# Tuning a minibinder against a RiboL-PSP-HEPN domain

The starting design is a 67-residue minibinder that rests its first two helices on a mostly helical face of its target, a RiboL-PSP-HEPN domain-containing protein from Gammaproteobacteria.

Target sequence: MVQTATAATAAPENPTAIFDTAISDAERLLELFDKLSKPDQQANEVLKRAALVMTLTAWETFIESWLRAQVCQKLAALKGSFAGDYIQKKFTDAINRLHNPDATKVRQLSLEFLQFDVTDQWQWNNFDKQMVCTQLNKYQALRGEVVHQGRSSHDPKNPHLVKRDELDKAIRFFRELVKVTVG

Starting binder: QERMSLPEAVLVLAKKAPDEEVLEVVAVLRRKRRRGRRNGGFPPPSPFYFTEEEVLAVLFRVERRRQ

Folding the sequences together gives this model.
């Protein structure tokens, strides 16, 4: 039986559903990696880095989509007015320039366009706001290092080698972050 | 006509391209949110699937940008 819910035709994207799909791909890639023999895991280290990239981009896609949805809702009563059009233009310019959405950038956009600091919601068991913001900023800084594999210092050990356990931690972190962002 | 998930596409890419290109293609394929929707529709909420042609087209674009 086909569902008759109206959400399938007129609703904007659900940012959480988009995130869940994207993060599931990272989990499935890691499942494929885990089935490899140890020598094949070593030869295919890039799969771990790809899973991290998938995880980070899942967050980036989520927070952009979430901000767009929140601002769209806020401006609904101003649709068609000069003021609404002006604010929409300002937001569109800002969100199109949003790259590497760390805690500071998300906070600034939420304060400017939503009139509250969404990062105040960022806490869960054993993680307060400051810990969450610090960890998010650490993951955002890591993104560039992972792609290039270069040493960012004089450490001759594999400083950009992504540990398998750290990928599970990253995925759990972003799942919680998305949950508390939505509220 | 055969389609693959993003994890399967990564396995294909890993055999055909240097690691840096693989990672760039993954980032591009993951970002199809707004561009795909501007072309007339919302993708389903299920995992996205790609043909090999689509994956290789992105790889070719990435390789051109690196020149």
């Amino acid at each position: 039986m086909v569902q008759t819910a109206t959400a399938a035709t007129a609703a904007p994207e659900n940012p959480t559903a988009i995130f869940d799909t994207a993060i599931s791909d990272a989990e499935r890639l890691l499942e494929l990696f885990d089935k490899l023999s140890k020598p094949d895991q070593q030869a295919n280290e890039v799969l771990k880095r790809a899973a991290l990239v998938m995880t980070l981009t899942a967050w980036e896609t989520f927070i952009e989509s979430w901000l767009r949805a929140q601002v769209c809702q806020k401006l609904a009563a101003l649709k068609g007015s000069f003021a609404g059009d002006y604010i929409q233009k300002k937001f569109t310019d800002a969100i199109n320039r949003l790259h590497n959405p760390d805690a500071t950038k998300v906070r600034q956009l939420s304060l400017e366009f939503l009139q509250f600091d969404v990062t105040d919601q960022w806490q869960w068991n054993n993680f307060d706001k400051q810990m969450v913001c610090t960890q998010l900023n650490k993951y955002q800084a890591l993104r560039g290092e992972v792609v290039h594999q270069g040493r960012s210092s004089h450490d001759p050990k594999n400083p950009h080698l992504v540990k398998r356990d750290e990928l599970d931690k990253a995925i759990r972190f972003f799942r919680e972050l998305v949950k508390v962002t939505v509220g | 006509q055969e389609r693959m998930s993003l994890p399967e596409a990564v396995l294909v890419l890993a055999k055909k391209a240097p690691d840096e290109e693989v990672l760039e293609v993954v980032a591009v394929l993951r970002r199809k949110r707004r561009r795909g929707r501007r072309n007339g529709g919302f993708p389903p909420p299920s995992p996205f699937y790609f043909t090999e042609e689509e994956v290789l087209a992105v790889l070719f674009r990435v390789e051109r940008r690196r020149q």

On the binder's first helix, L6 meets target M54, P7 lies against target D25, R28 and L29, V10 touches target L29, and L11 reaches target L32 and L47. On its second helix, D19, V22 and L23 gather around target V46, with L23 extending to target R49, A50 and V146. Binder D19 forms a salt bridge with target R49. Binder R30 forms another with target D25 while leaning on target A22 and T57.

Every structure and outcome here is a computer prediction, not a laboratory measurement. Each trial makes its substitutions in the current lead, the best design up to that point, and is compared with it.

## Trial 1: F42->L

The binder with F42->L should bind less avidly than the starting design. F42 sits in a binder loop and only grazes target A11 and P12, yet with leucine there the complex has no reliable pose. Such light contacts don't explain the loss, though the ring may help shape the loop. F42 stays.

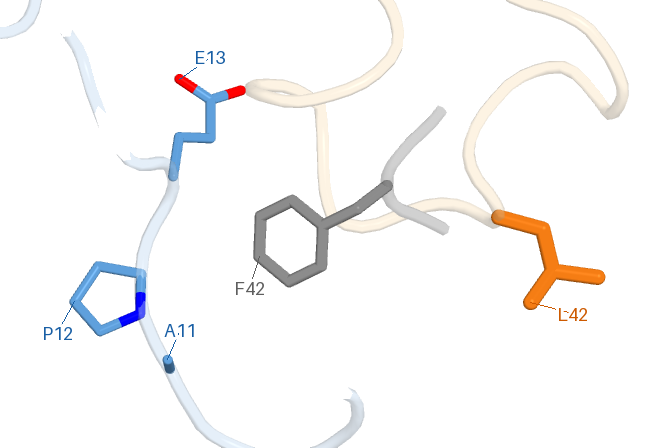
F42->L laid onto the earlier pose near target A11, P12 and E13, with the old side chain gray, the new one orange and target residues blue. In every panel, a dashed line is a polar contact in that particular model; a bond that most other predictions lack is treated as absent in the text.

## Trial 2: A27->I

Set A27->I against the current lead, and the predicted advantage goes to the variant by a wide margin. On the second helix, alanine only brushes target V53 and R143. Isoleucine settles against target V53 and V147, suggesting that it fills a hydrophobic space a methyl group leaves open. Binder V10 also picks up target A50, and binder F48 picks up target A22. This variant becomes the current lead.

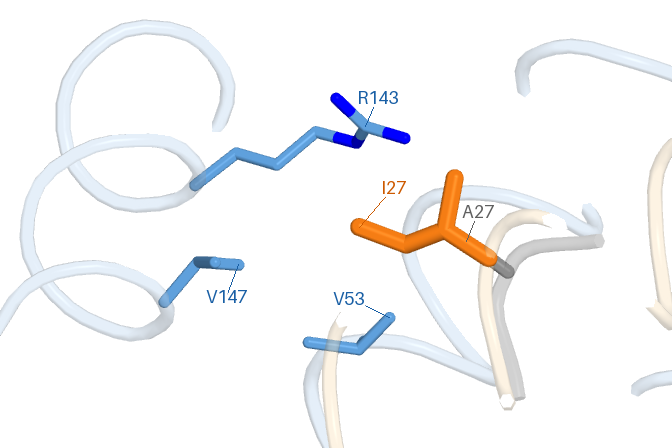
A27->I beside target V53, R143 and V147.

## Trial 3: L6->Y/P7->R

With L6->Y/P7->R, the binder ends up far worse in predicted binding. These first-helix residues had covered target M54, D25, R28 and L29, and the variant finds no dependable placement. Tyrosine may be too bulky beside target M54, and arginine could be repelled by target R28, but the trial can't separate the two. Neither is kept.

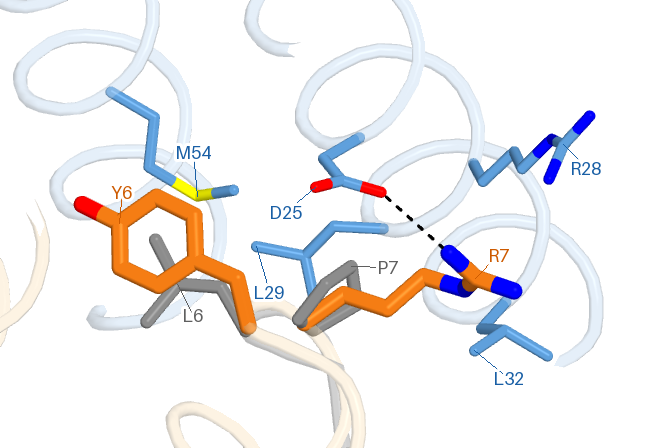
L6->Y/P7->R with target D25, R28, L29, L32 and M54.

## Trial 4: L6->R/A14->S

In modelled binding, the L6->R/A14->S variant is severely impaired and cannot be docked with confidence. Arginine puts a charge where leucine lay against the nonpolar side chain of target M54. Serine adds a hydroxyl farther along the first helix, where alanine skimmed target N44, V46 and L47. Either could be costly on this largely hydrophobic surface, and both are discarded.

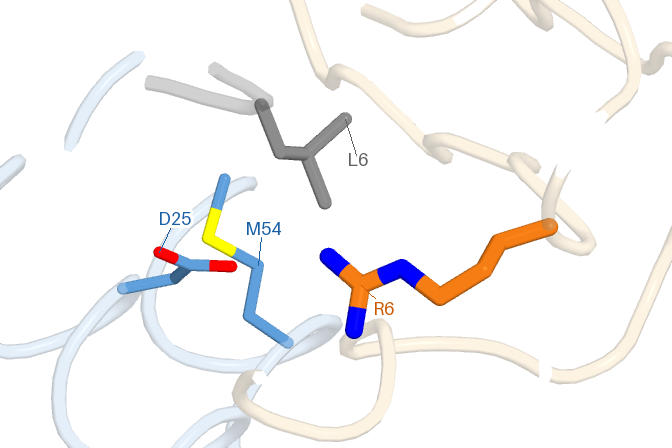
L6->R laid onto the earlier pose, next to target D25 and M54.

## Trial 5: I27->T/R30->K

Against the target, the I27->T/R30->K form is expected to perform far worse than the current lead. No convincing pose emerges. Threonine is smaller and more polar than the isoleucine that covered target V53 and V147, so it plausibly undoes the gain of trial 2. Lysine may contribute too, since it replaces the arginine that touched target A22, D25 and T57. The pair is dropped.

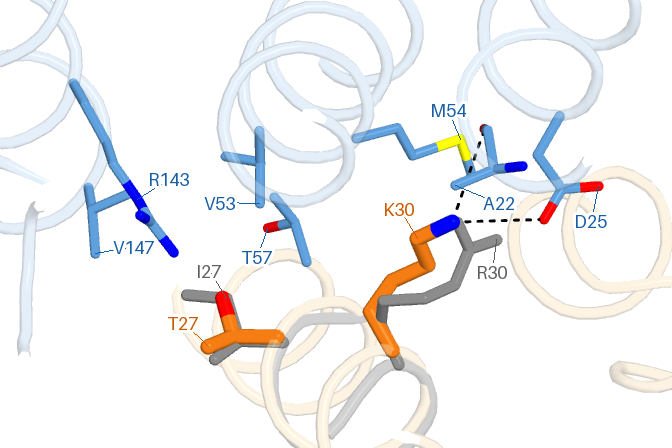
I27->T/R30->K among target A22, D25, V53, M54, T57, R143 and V147.

## Trial 6: L11->D/D19->E

With L11->D/D19->E, the binder is predicted to underperform the current lead badly. Leucine at 11 nestled against target L32 and L47, whereas aspartate only just reaches L47. Glutamate at 19 preserves both the contact with target V46 and the salt bridge to target R49. That makes the acid among leucines the likelier culprit, though it isn't tested alone.

Elsewhere, binder V10 trades target A50 for M54, binder L23 and F48 lose target V147 and A22 respectively, and binder R38 comes close to the like-charged target R68. The current lead stands.

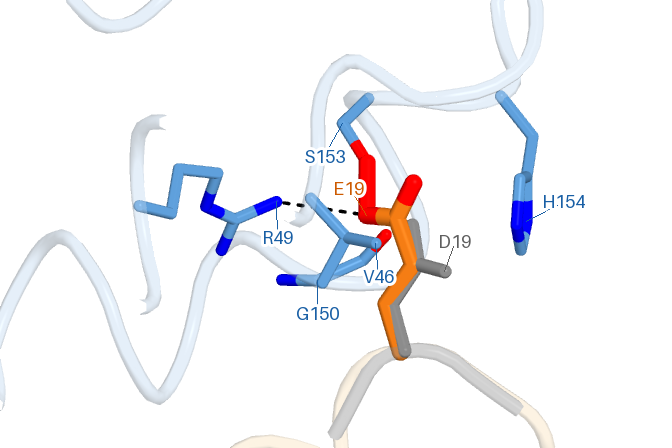
D19->E with target V46, R49, G150, S153 and H154.

## Trial 7: L23->W/R31->M

The binder carrying L23->W/R31->M should bind far less avidly than the current lead. On the second helix, L23 fits among target V46, R49, A50, V146 and V147, where tryptophan may be too large. Methionine at 31 removes a salt bridge to target E60, along with an unfavorable approach to target R143. With no trustworthy pose, the cause stays uncertain, and neither substitution survives.

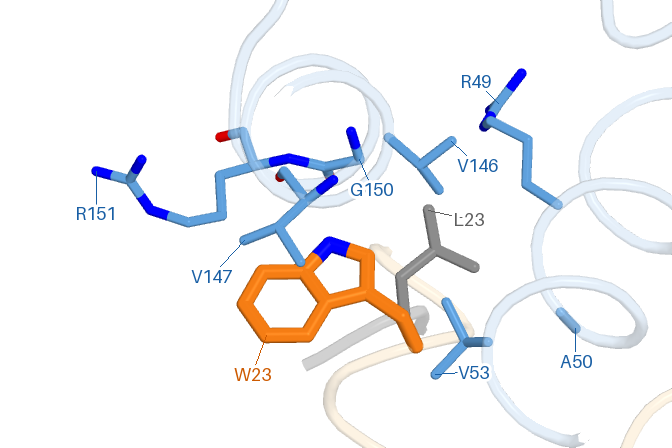
L23->W amid target R49, A50, V53, V146, V147, G150 and R151.

## Trial 8: E24->D/R30->K

Between E24->D/R30->K and the current lead, the computed advantage lies heavily with the lead. Binder E24 lightly touched target V147 and H148, and the shorter aspartate makes no lasting contact. Lysine at 30 keeps the target D25 salt bridge and the T57 contact, exchanging A22 for M54.

These look like mild changes, but binder L23 also loses target V146 and V147, and binder V10 loses target A50. Looser packing may contribute, although the contacts don't fully explain so large a drop. Both substitutions are set aside.

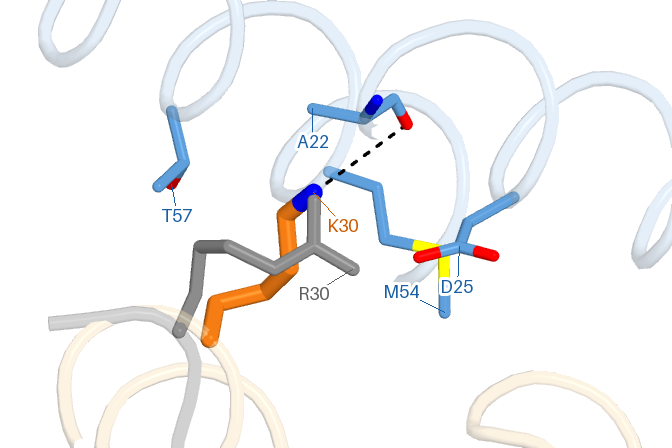
R30->K beside target A22, D25, M54 and T57.

## Trial 9: L23->I/R30->L

As for L23->I/R30->L, the binder ends up binding better in the prediction. Isoleucine at 23 holds target V46, R49 and A50 but lets go of V146 and V147. Leucine at 30 gives up target A22 and the D25 salt bridge, and lies against target M54 and T57. Binder R33 now pairs with target D25, while binder R37 bridges to target E13 and rests on target I18.

The gain comes despite further losses: binder V10 leaves target A50, binder I27 leaves target V53, and binder D19 no longer bridges to target R49. Perhaps leucine suits the methionine surface while a neighbor takes over the charge pairing, but neither substitution can claim the credit alone. Both join the current lead.

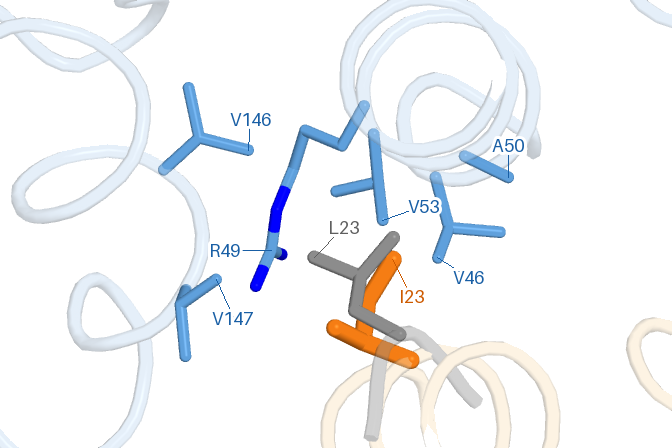
L23->I with target V46, R49, A50, V53, V146 and V147.

## Trial 10: R38->K

Binding-wise, the R38->K variant is predicted to be essentially unchanged. At this second-helix position, both side chains form a salt bridge with target E64 and sit near the positive target R68. Either basic residue seems to give the same mix of attraction and repulsion. The current lead keeps arginine.

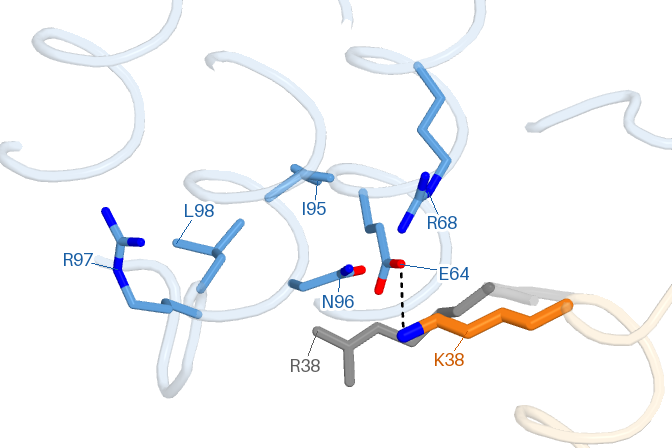
R38->K near target E64, R68, I95, N96, R97 and L98.

## Trial 11: R66->L

The R66->L form should perform on a par with the current lead. R66, on the binder's third helix, lies near the like-charged target R151. Leucine removes that pairing without making a stable contact of its own, and binder I23 gains target V147. The repulsion probably costs little, and the substitution isn't adopted.

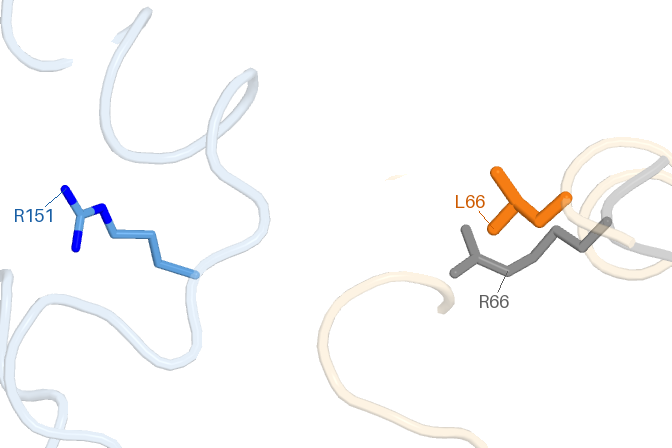
R66->L and target R151.

## Trial 12: V10->N/F48->M

With V10->N/F48->M, the binder is expected to fall far short of the current lead. Asparagine still touches target L29, but puts a polar amide where valine offered a nonpolar surface. In the binder's loop, F48 rested on target T21, and methionine finds no steady partner. The pose shifts, and binder R37 loses its salt bridge to target E13. Either substitution could be responsible, and both are left behind.

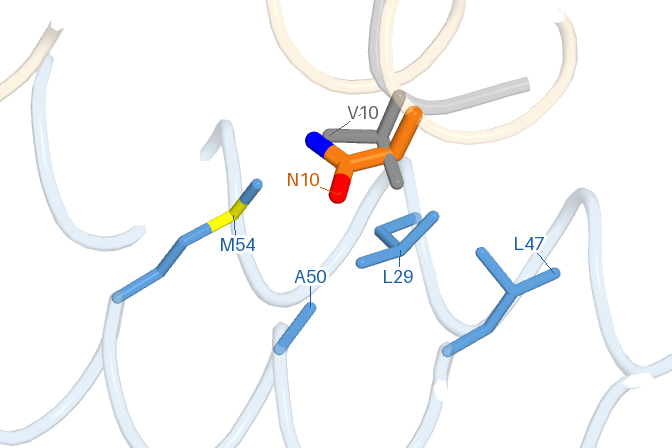
V10->N among target L29, L47, A50 and M54.

## Trial 13: K32->I/R66->L

The binder with K32->I/R66->L should bind about as avidly as the current lead. Position 32, on the second helix, has no consistent target contact as lysine or isoleucine. Leucine at 66 again removes the charge near target R151 and makes no contact in its place. Both positions appear peripheral to binding, so the lead is unchanged.

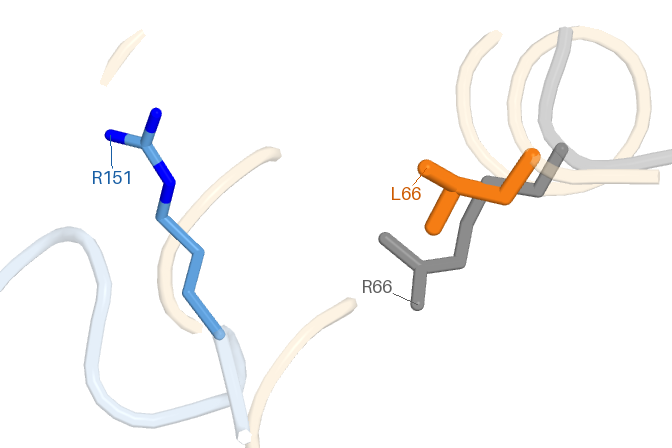
R66->L shown with target R151.

## Trial 14: L11->F/F60->R

L11->F/F60->R versus the current lead comes out as a tie in predicted binding. Phenylalanine at 11 retains target L32 and L47 and also reaches target L29 and L36. Position 60, on the third helix, stays clear of the target either way. Read alongside trial 6, this suggests that position 11 wants a hydrophobic side chain and has room for a ring, with no evident reward for the extra contact. Neither substitution is carried forward.

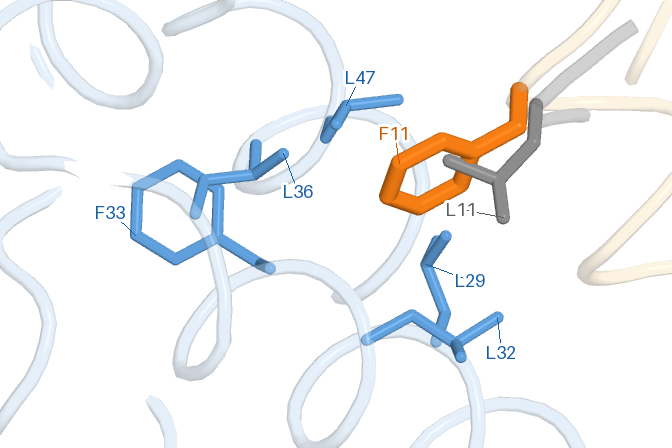
L11->F beside target L29, L32, F33, L36 and L47.

## Trial 15: G36->A/P45->D

With G36->A/P45->D, the binder comes out with better modelled binding. Position 36 has no regular target contact before or after, though alanine generally stabilizes a helix better than glycine. In the loop, P45 had no regular contact either, and aspartate only grazes target A17 and T21.

The pose shifts, giving binder P44 a backbone hydrogen bond to target T21 while binder R37 loses its bridge to target E13. A steadier second helix or a repositioned loop could account for the gain. The pair passes into the current lead together.

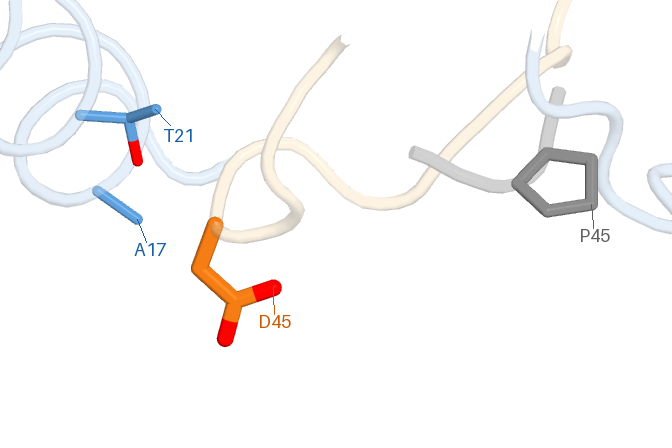
P45->D near target A17 and T21, with the old binder laid onto the new pose.

## Trial 16: L6->H

In predicted binding, the L6->H variant is heavily impaired. Histidine still lies against target M54, so the contact alone doesn't explain the drop. Its flat, polar ring is probably a poorer partner for methionine than leucine is. That reading also fits the tyrosine and arginine variants, and here the substitution is isolated. L6 stays.

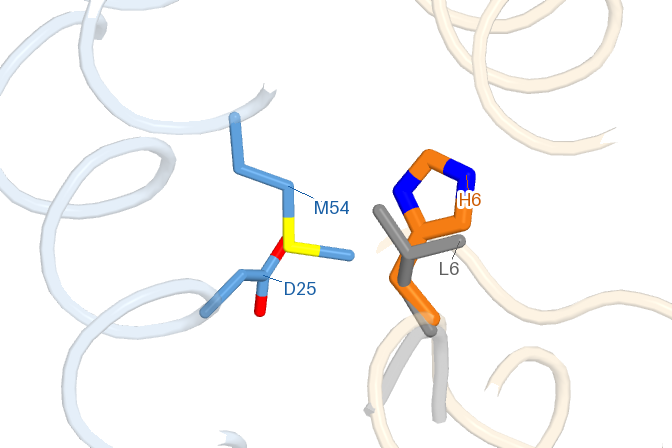
L6->H next to target D25 and M54.

## The resulting design

The best design is the one from trial 15, which carries L23->I/A27->I/R30->L/G36->A/P45->D. Its interface is modelled with confidence, and it is predicted to bind far better than the starting design.

Final binder: QERMSLPEAVLVLAKKAPDEEVIEVVIVLLRKRRRARRNGGFPPDSPFYFTEEEVLAVLFRVERRRQ

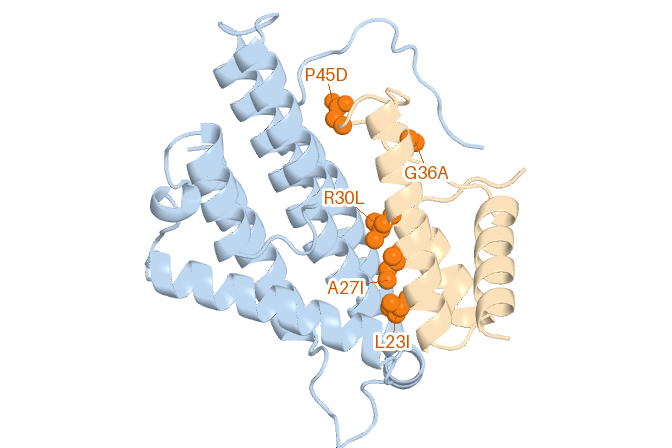
The whole final complex, with the target pale blue, the binder pale orange and side chains that differ from the start as orange spheres.

## What this target wants

The predictions favor a hydrophobic face spread across the binder's first two helices. On the first, they favor leucine at 6 against target M54, and leucine or phenylalanine at 11 against target L32 and L47. Binder P7 and V10 cover target L29, and are best retained, although each was changed only as part of a pair.

On the second helix, the clearest preference is for isoleucine at 27, which ends up against target V147. Isoleucine at 23, on target V46, R49 and A50, is favored together with leucine at 30, on target M54 and T57. Binder D19 and V22 add to the cover on target V46, and binder E20 rests on target G150.

Polar contacts border this core. Binder R33 and R34 form salt bridges with target D25 and E64. Binder P44 lies on target I18 and hydrogen-bonds through its backbone to target T21, in a pose that comes with alanine at 36 and aspartate at 45.

The predictions argue most directly against histidine at 6 and leucine at 42. Paired trials also caution against polar or charged replacements at 6, 7, 10, 11 and 27, tryptophan at 23 and lysine at 30. The substitutions tried at 32, 38, 60 and 66 make little predicted difference.